Client: The target is the cysteine-rich VLP domain-containing protein from Lachnospiraceae, and the binder is an antibody Fv, numbered straight along each chain. Here are the sequences.
Target: MPRTEKQGGRICRRCLLYEMAESAEYQNVYAYIEGLDDEIRAPKALYEKRLSCCKSCGMLLSGMCRACGCFVELRAAIAANRCPYEKWQR
Starting heavy and light chains: VH: QVQLVQSGAEVKKPGASVKLSCKASGYNFTFYFMHWVRQAPGQSLEWLGWISPLAGVAQYSQKFQDRVTITRDTSARTSYMELSSLRSGDTAVYFCARLFNFIDGSPLDYWGKGTLVTVSS VL: DIQMTQSPDSLAVSLGERATINCKSSQSLLPYGSGYYSLAWYQQKPGQPPKVLIYWASKRASGVPDRFSASGSGTDFTLTISSLQAADVAVYYCHQSLPNPWTFGQGTKVEIK

Structure prediction before any mutation:
């Protein structure tokens, strides 16, 4: 995950995790994604497609889906996962 | 290790509410989802809902949506389940259980010992 | 809601013999592509919470003996205990975890004959 510059002094409500200021809580999510086995990990193209769906979804709030209670990057990174509200099928 | 310690047995009258607790230890409480499941005497297990302790977002079984509230206190590493408008059919053992990980189909790998709630006049 | 129906409701098996429990879902649990079946098997002894034995239809959980195995696809699933031991006397539940609600079978009580 690329590390971007810190944003101006407000929390980005519509950001994904990699766009937000670091905290210990969000670092656990990054560590989990980085540690996924290749067999479990979604291919890069699939992952990016899923994130694109979540980025434009009205349920996104500060990297989390208000509907599923997950960080969208975490759920999207697992190839076998699905959106429980069917905003992405694959 | 992982331990889920649940609050003690409750006796309630119909129409009352009950709020049960589940204190977690031995793992990163905020990272793993917590589920609540009940079991009436001699019956099968019935899923009530889950909470993401990190996000504080909960989902409920449609059957219980009007009466159940699942919350958490991250500093206390504790999840709570409140069931309102109790009736005799709510007599059951109520379990909390941790979801193993975030891969779909993952099981509930650690369970509390359960809390008996008895609803009688 | 997805109904999960187990058979039989109770089962008496001699020590060392095979026990077989069936579970049928009211809807297909077939996953997308290379996804996993959202089906698990739990063991519950009196006065204890359930304990996971199998998940993803066939994957044994950590610490579960090899005599436990499971298979199935679509709507039909089977748990097998290849050589019943005294410690295996319990109620067994199948469980599906597709969103929402999660549902359990009615349980199968396994006893020694």
């Amino acid at each position: 995950m690329p590390r971007t510059e810190k944003q101006g002094g407000r929390i980005c409500r519509r950001c994904l995790l990699y766009e937000m200021a670091e905290s210990a809580e969000y670092q656990n999510v990054y560590a989990y994604i980085e540690g996924l086995d290749d067999e479990i990990r979604a291919p890069k193209a699939l992952y990016e497609k899923r994130l694109s769906c979540c980025k434009s979804c009205g349920m996104l709030l500060s990297g989390m889906c208000r509907a599923c209670g997950c960080f969208v990057e975490l759920r999207a990174a697992i190839a076998a996962n699905r959106c429980p509200y069917e905003k992405w099928q694959r | 290790q992982v331990q889920l310690v649940q609050s003690g047995a409750e006796v309630k009258k119909p129409g009352a509410s009950v709020k049960l607790s589940c204190k977690a230890s031995g793992y990163n409480f905020t990272f793993y989802f917590m589920h609540w499941v009940r079991q009436a005497p001699g019956q099968s297990l019935e899923w009530l809902g889950w909470i993401s302790p990190l996000a504080g977002v909960a989902q409920y079984s449609q059957k219980f949506q009007d009466r159940v509230t699942i919350t958490r206190d991250t500093s206390a590493r504790t999840s709570y389940m409140e069931l309102s408008s109790l009736r005799s059919g709510d007599t059951a053992v109520y379990f909390c259980a941790r979801l193993f990980n975030f891969i779909d189909g993952s099981p509930l790998d650690y369970w509390g010992k359960g809390t008996l709630v008895t609803v009688s006049s | 809601d997805i109904q999960m129906t187990q058979s039989p409701d109770s089962l008496a098996v001699s020590l060392g013999e095979r026990a077989t429990i069936n579970c049928k879902s009211s809807q297909s649990l077939l996953p997308y592509g290379s996804g996993y079946y959202s089906l698990a098997w739990y063991q519950q002894k009196p006065g204890q919470p359930p304990k996971v034995l199998i998940y993803w239809a066939s994957k044994r959980a950590s610490g579960v003996p090899d005599r436990f195995s499971a298979s199935g696809s679509g709507t039909d699933f089977t748990l097998t205990i290849s050589s019943l031991q005294a410690a295996d006397v319990a109620v067994y539940y199948c469980h599906q975890s597709l969103p929402n609600p999660w549902t359990f079978g009615q349980g199968t009580k396994v006893e020694i004959k």
How does the starting design sit?

Consultant: Mostly on its heavy chain. Heavy Phe31 lies along a target helix at Asn28, Val29 and Tyr32, while heavy Phe33 and Trp50 cover the loop at target Gly69 and Cys70. Heavy Leu54 reaches target Glu25 and Phe71, and heavy Ala55 meets Met64. In CDR-H3, heavy Phe102 and Ile103 rest on greasy residues, and heavy Asp104 forms a salt bridge with target Arg75. The light chain adds Tyr32, Tyr36 and Pro99 at the edge. Both the complexes and the binding outcomes we discuss are computed, not measured. I call the best design so far the template.

Client: Briefly: heavy Val57 to His, in CDR-H2, and predicted binding?

Consultant: No effect is predicted, so the template stays. Valine makes no steady contact. Histidine reaches target Met64 and hydrogen-bonds to the backbone of Arg66, yet the contacts don't show why this brings no gain.

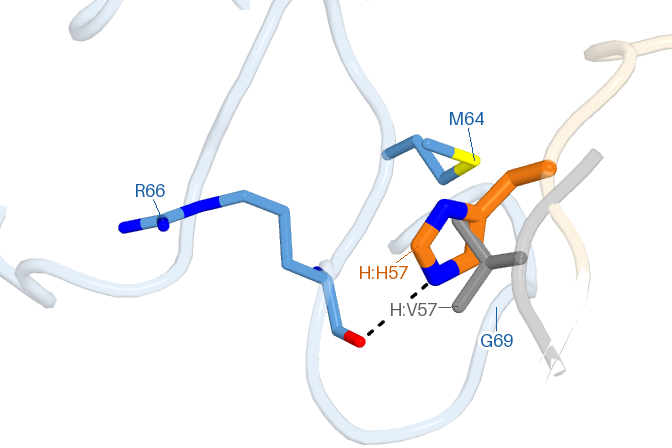
Heavy Val57 to His, with the old side chain gray, the new one orange and target residues Met64, Arg66 and Gly69 blue. The close-ups each come from a single predicted structure, whose polar contacts are dashed; a bond that most other predictions lack is treated as absent in the text.

Client: What is the net effect on predicted binding when the template takes heavy Phe102 to Leu, in CDR-H3?

Consultant: A net loss in predicted binding, so the change is dropped. Phenylalanine lies against target Tyr32 and Leu74, and its backbone hydrogen-bonds to Asn81. With leucine, the model gives no pose to rely on. Leucine is smaller and has no aromatic ring, which may leave this greasy site poorly filled.

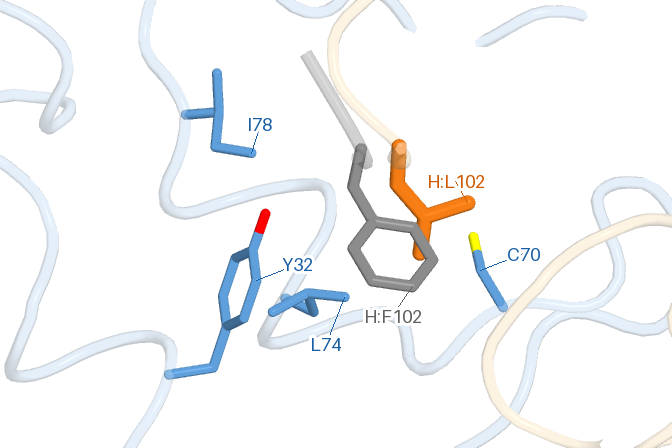
Heavy Phe102 to Leu, near target Tyr32, Cys70, Leu74 and Ile78.

Client: I need a binder predicted to be at least as good as the template. Does light Tyr36 to Glu, in CDR-L1, clear that bar?

Consultant: No, it is predicted to fall short, and the template stands. Tyrosine rests on target Ala80, but the glutamate has no trustworthy placement. A negative charge is probably a poor partner for a small nonpolar residue.

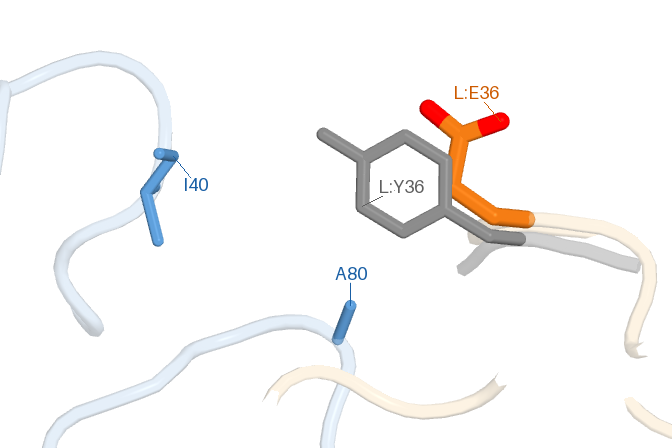
Light Tyr36 to Glu, laid onto the earlier design's pose, near target Ile40 and Ala80.

Client: Briefly: heavy Leu54 to Tyr with heavy Ala55 to Leu, neighbors in CDR-H2, and predicted binding?

Consultant: The pair is predicted to improve it, and this design becomes the template. Tyr54 keeps target Glu25 and Phe71, adds Ser62 and Met64, and hydrogen-bonds to the Ser62 backbone. Leu55 keeps Met64 and adds Leu61. The pose shifts, and light Pro99 loses target Pro84. The larger side chains probably cover more of the target, but nothing here separates one change from the other.

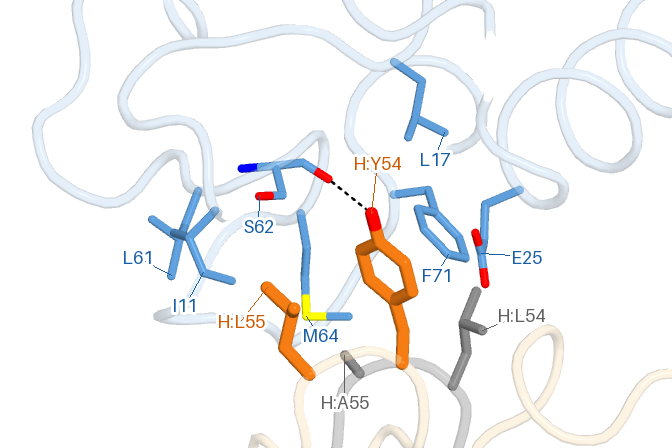
Heavy Leu54 to Tyr and Ala55 to Leu, near target Ile11, Leu17, Glu25, Leu61, Ser62, Met64 and Phe71.

Client: What is the net effect on predicted binding when the template takes heavy Asn28 to Thr, in CDR-H1?

Consultant: A net loss in predicted binding; the template is unchanged. Both side chains only graze target Asn28, so the contacts don't explain the result.

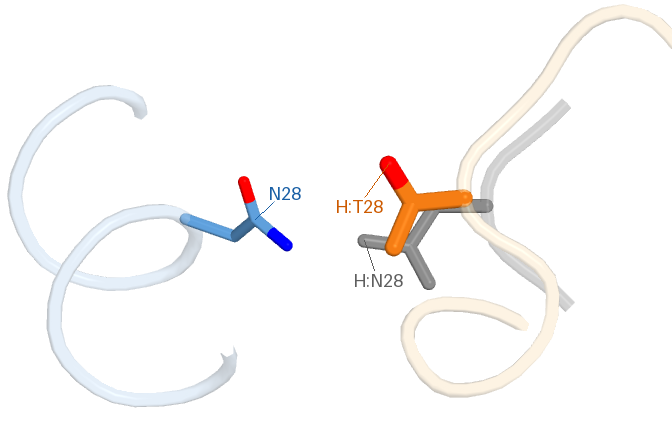
Heavy Asn28 to Thr, near target Asn28.

Client: I need a binder predicted to match the template or beat it. Does heavy Asn101 to Leu, in CDR-H3, clear that bar?

Consultant: No, it is predicted to fall far short, and it is not kept. The asparagine's backbone hydrogen-bonds to target Arg75, while the leucine has no dependable pose. Leucine also has a backbone, so the lost bond alone doesn't explain the drop; swapping a polar side chain for a greasy one may disturb the loop.

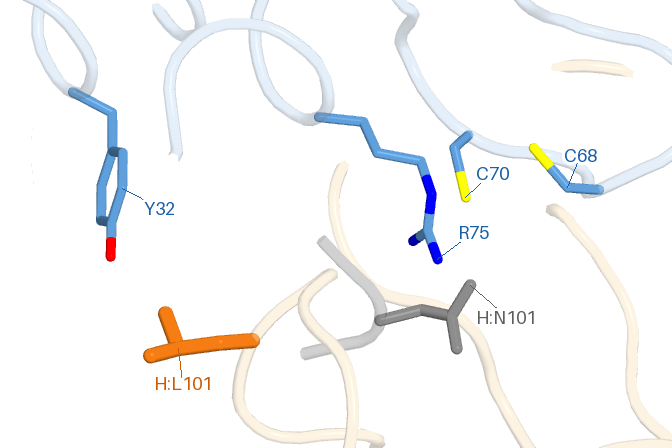
Heavy Asn101 to Leu, laid onto the earlier design's pose, near target Tyr32, Cys68, Cys70 and Arg75.

Client: Briefly: heavy Ile103 to Phe, next along CDR-H3 from Phe102, and predicted binding?

Consultant: It is predicted to impair binding badly, so the template stays. Isoleucine lies against target Ile78, and the phenylalanine finds no convincing position. Both are greasy, so size is the likelier problem: the ring may be too bulky here.

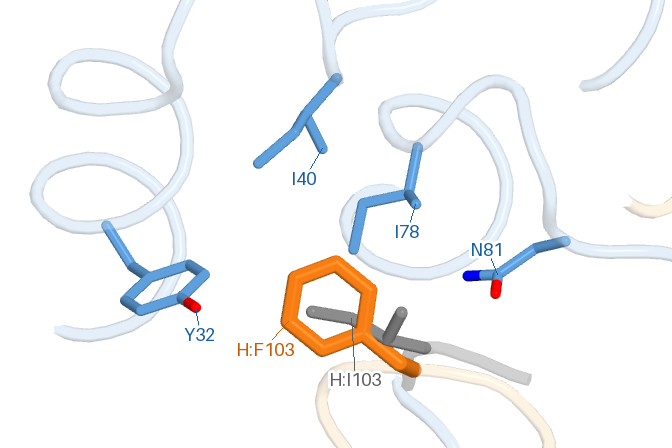
Heavy Ile103 to Phe, near target Tyr32, Ile40, Ile78 and Asn81.

Client: What is the net effect on predicted binding when the template takes heavy Phe31 to Tyr, in CDR-H1?

Consultant: A large net loss in predicted binding, and the change is discarded. In the template, Phe31 touches target Asn28, Val29, Tyr32 and Leu74. The tyrosine has no reliable pose. It differs only by a hydroxyl, so that added polar group may be unwelcome in a largely greasy contact.

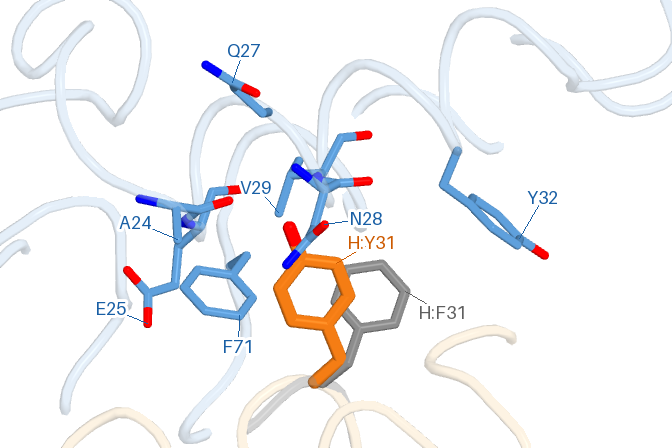
Heavy Phe31 to Tyr, laid onto the earlier design's pose, near target Ala24, Glu25, Gln27, Asn28, Val29, Tyr32 and Phe71.

Client: I need a binder predicted to be no worse than the template. Does heavy Asn28 to Glu clear that bar?

Consultant: No, it is predicted to fall far short, and the template holds. The asparagine only skims target Asn28, and the glutamate isn't placed with confidence. The new negative charge may hurt, but neutral threonine is also predicted to lose here, so charge can't be the whole story.

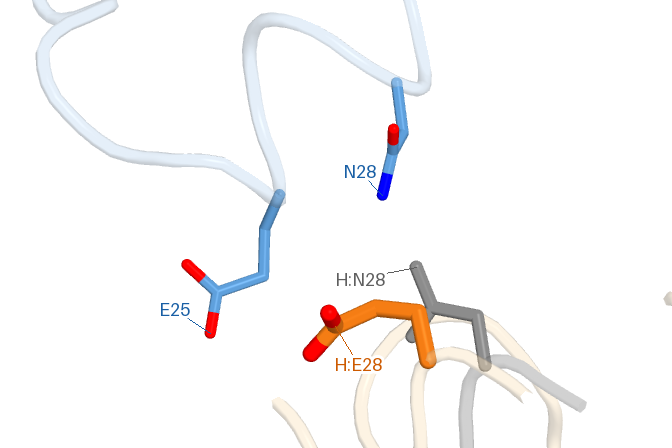
Heavy Asn28 to Glu, near target Glu25 and Asn28.

Client: Briefly: heavy Tyr54 to Trp, in CDR-H2, and predicted binding?

Consultant: It is predicted to impair binding, so tyrosine stays. Tryptophan keeps target Glu25, Met64 and Phe71 but loses Ser62, including the hydrogen bond to its backbone. Tryptophan lacks tyrosine's hydroxyl, which probably accounts for the missing bond and perhaps for the loss.

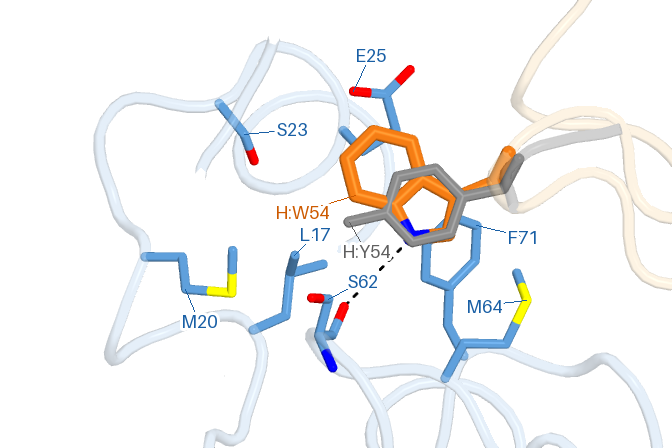
Heavy Tyr54 to Trp, near target Leu17, Met20, Ser23, Glu25, Ser62, Met64 and Phe71.

Client: What is the net effect on predicted binding when the template takes heavy Tyr54 to Gly together with heavy Phe100 to Tyr, in CDR-H3?

Consultant: A net loss in predicted binding, and neither change is kept. Gly54 retains only a marginal touch on target Glu25, and Tyr100 loses the template's contacts with Tyr32 and Leu74. The pose shifts: heavy Thr30 gains a hydrogen bond to target Asn28, and heavy Phe33 gains Met64 and Phe71, but heavy Ser52 loses Gly69 and heavy Phe31 loses Leu74. Glycine has no side chain to replace tyrosine's contacts, which may contribute, though the two changes can't be told apart.

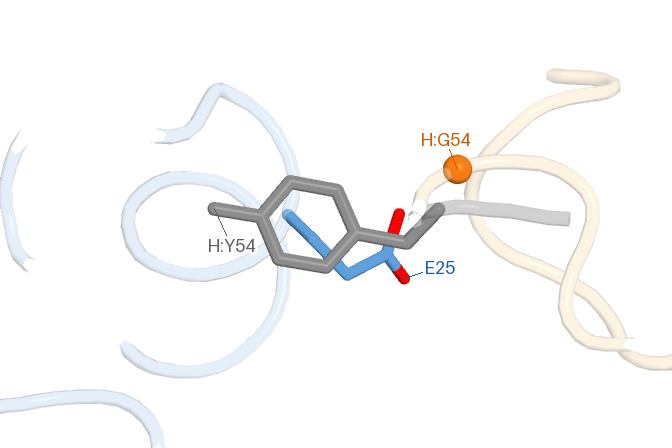
Heavy Tyr54 to Gly, with the old binder laid onto the new pose, near target Glu25.

Client: I need a binder predicted to equal the template at least. Does heavy Phe31 to Trp clear that bar?

Consultant: No, it is predicted to fall short, and phenylalanine remains. Tryptophan still meets target Asn28, Val29 and Tyr32 but loses Leu74. It is greasy and aromatic too, so its larger size may suit the site less well.

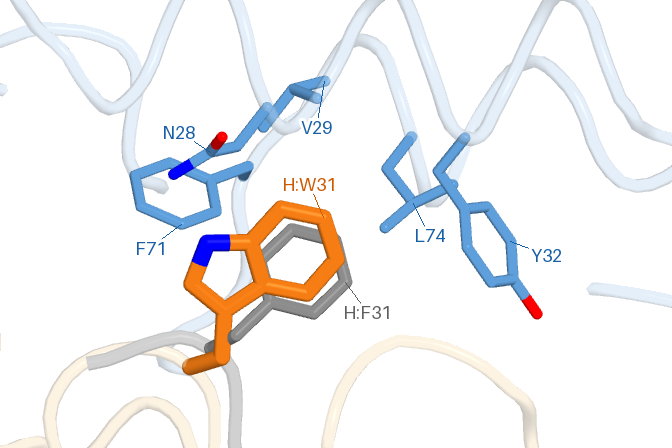
Heavy Phe31 to Trp, near target Asn28, Val29, Tyr32, Phe71 and Leu74.

Client: Briefly: heavy Phe102 to Leu with heavy Asp104 to Gly, both in CDR-H3, and predicted binding?

Consultant: The pair is predicted to impair it badly, so the template stays. Phe102 now rests on target Cys70, Phe71 and Leu74, and Asp104 holds its salt bridge with Arg75 plus hydrogen bonds to Asn81 and Arg82. Neither replacement has a pose worth trusting. Glycine can't supply the negative charge for that salt bridge, a likely part of the loss. Leu102 alone is also predicted to lose, in the starting design, so the share due to Gly104 is unknown.

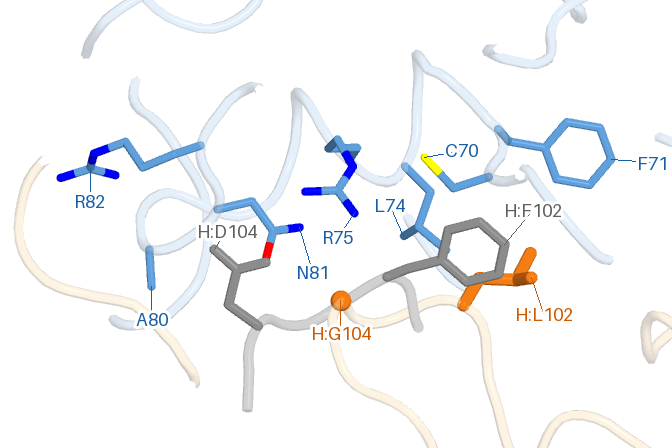
Heavy Phe102 to Leu and Asp104 to Gly, near target Cys70, Phe71, Leu74, Arg75, Ala80, Asn81 and Arg82.

Client: What is the net effect on predicted binding when the template takes heavy Leu99 to Gly, near the start of CDR-H3?

Consultant: A large net gain in predicted binding, and this design becomes the template. Neither residue makes a steady contact with the target. The one recorded difference is elsewhere: the backbone of heavy Phe102 gains a hydrogen bond to target Arg75. Glycine is small and flexible, so it may let the loop settle better, but the contacts alone hardly explain so large a gain.

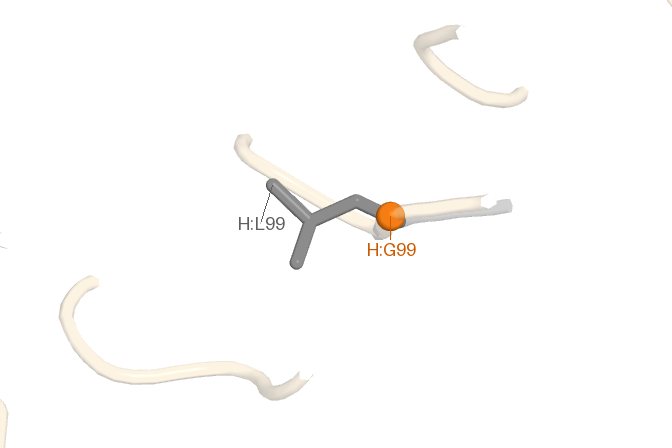
Heavy Leu99 to Gly, with no target residue close enough to be drawn.

Client: I need a binder predicted to be as good as the template or better. Does heavy Phe102 to Arg with light Leu30 to Pro, in CDR-L1, clear that bar?

Consultant: No, it is predicted to fall far short, and both changes are dropped. Arg102 keeps target Phe71 and Leu74 and hydrogen-bonds to the Gly69 backbone, but loses Cys70 and the backbone bond to Arg75. Light residue 30 has no steady contact either way. Elsewhere, heavy Gln59 loses its hydrogen bond to target Tyr85, and light Tyr36 loses Ala80. A positive charge in a greasy site near target Arg75 is a plausible problem, though the proline's share is unknown.

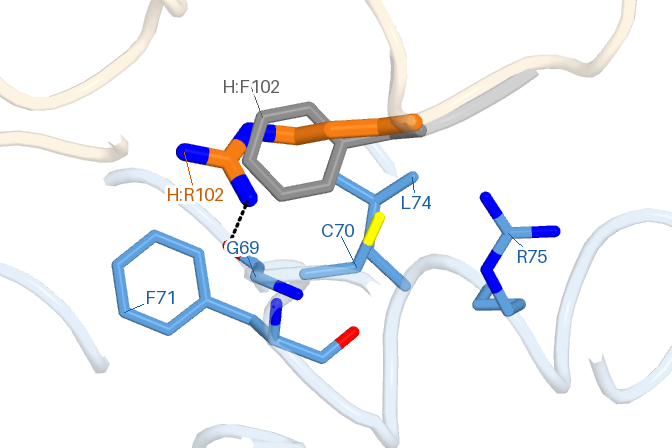
Heavy Phe102 to Arg, near target Gly69, Cys70, Phe71, Leu74 and Arg75.

Client: Briefly: heavy Ala58 to Thr, in CDR-H2, and predicted binding?

Consultant: It is predicted to improve binding, and the change is carried forward. Neither side chain has a steady target contact, and heavy Gln59 even loses its hydrogen bond to target Tyr85. The contacts don't explain this gain.

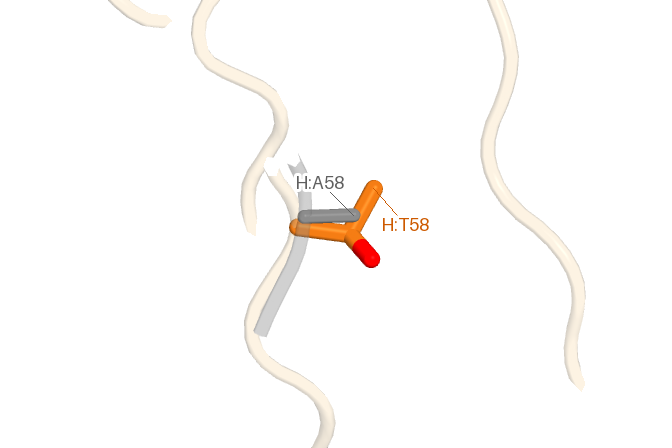
Heavy Ala58 to Thr, with no target residue close enough to be drawn.

Client: Which design is best overall?

Consultant: That one. It carries heavy Tyr54, Leu55, Thr58 and Gly99, with the light chain unchanged, and its predicted binding is far better than the starting design's.
Final heavy and light chains: VH: QVQLVQSGAEVKKPGASVKLSCKASGYNFTFYFMHWVRQAPGQSLEWLGWISPYLGVTQYSQKFQDRVTITRDTSARTSYMELSSLRSGDTAVYFCARGFNFIDGSPLDYWGKGTLVTVSS VL: DIQMTQSPDSLAVSLGERATINCKSSQSLLPYGSGYYSLAWYQQKPGQPPKVLIYWASKRASGVPDRFSASGSGTDFTLTISSLQAADVAVYYCHQSLPNPWTFGQGTKVEIK

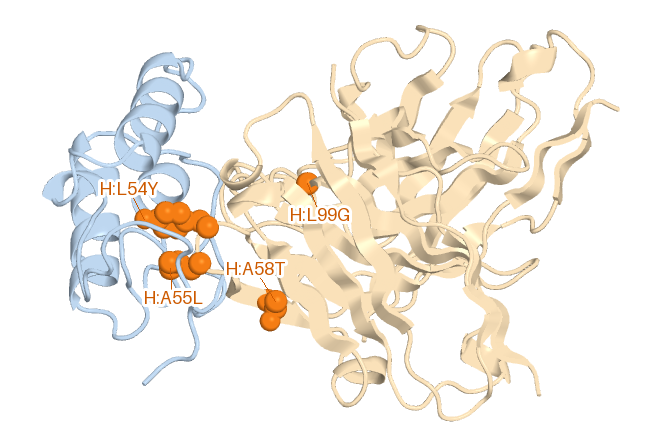
The whole final complex, with the target pale blue, the binder pale orange and the side chains that differ from the start as orange spheres.

Client: So what does this target want from a binder?

Consultant: The predictions favor a heavy chain that sets greasy, well-sized side chains against the target's helices and the loop around Met64 to Phe71. Heavy 31 favors phenylalanine; both tyrosine and tryptophan are predicted to lose. Heavy 102 also favors phenylalanine: leucine loses alone, and arginine loses in a pair. Heavy 103 favors isoleucine over bulkier phenylalanine.

In CDR-H2, tyrosine at 54 with leucine at 55 is favored as a pair, and tryptophan at 54 gives up the Ser62 contact. Polar groups help where they have a partner: heavy Asp104 faces target Arg75, though its replacement is tested only alongside Leu102. Heavy Asn101 is best left alone, as is heavy Asn28, where both threonine and glutamate lose for reasons the contacts don't settle. On the light chain, Tyr36 suits target Ala80 better than a glutamate does.

What to avoid, then, is charge in the greasy contacts and extra bulk where the fit is already close. Positions off the interface also deserve attention: glycine at heavy 99 and threonine at heavy 58 are both predicted to help without touching the target. More contacts don't guarantee a gain, as histidine at heavy 57 shows.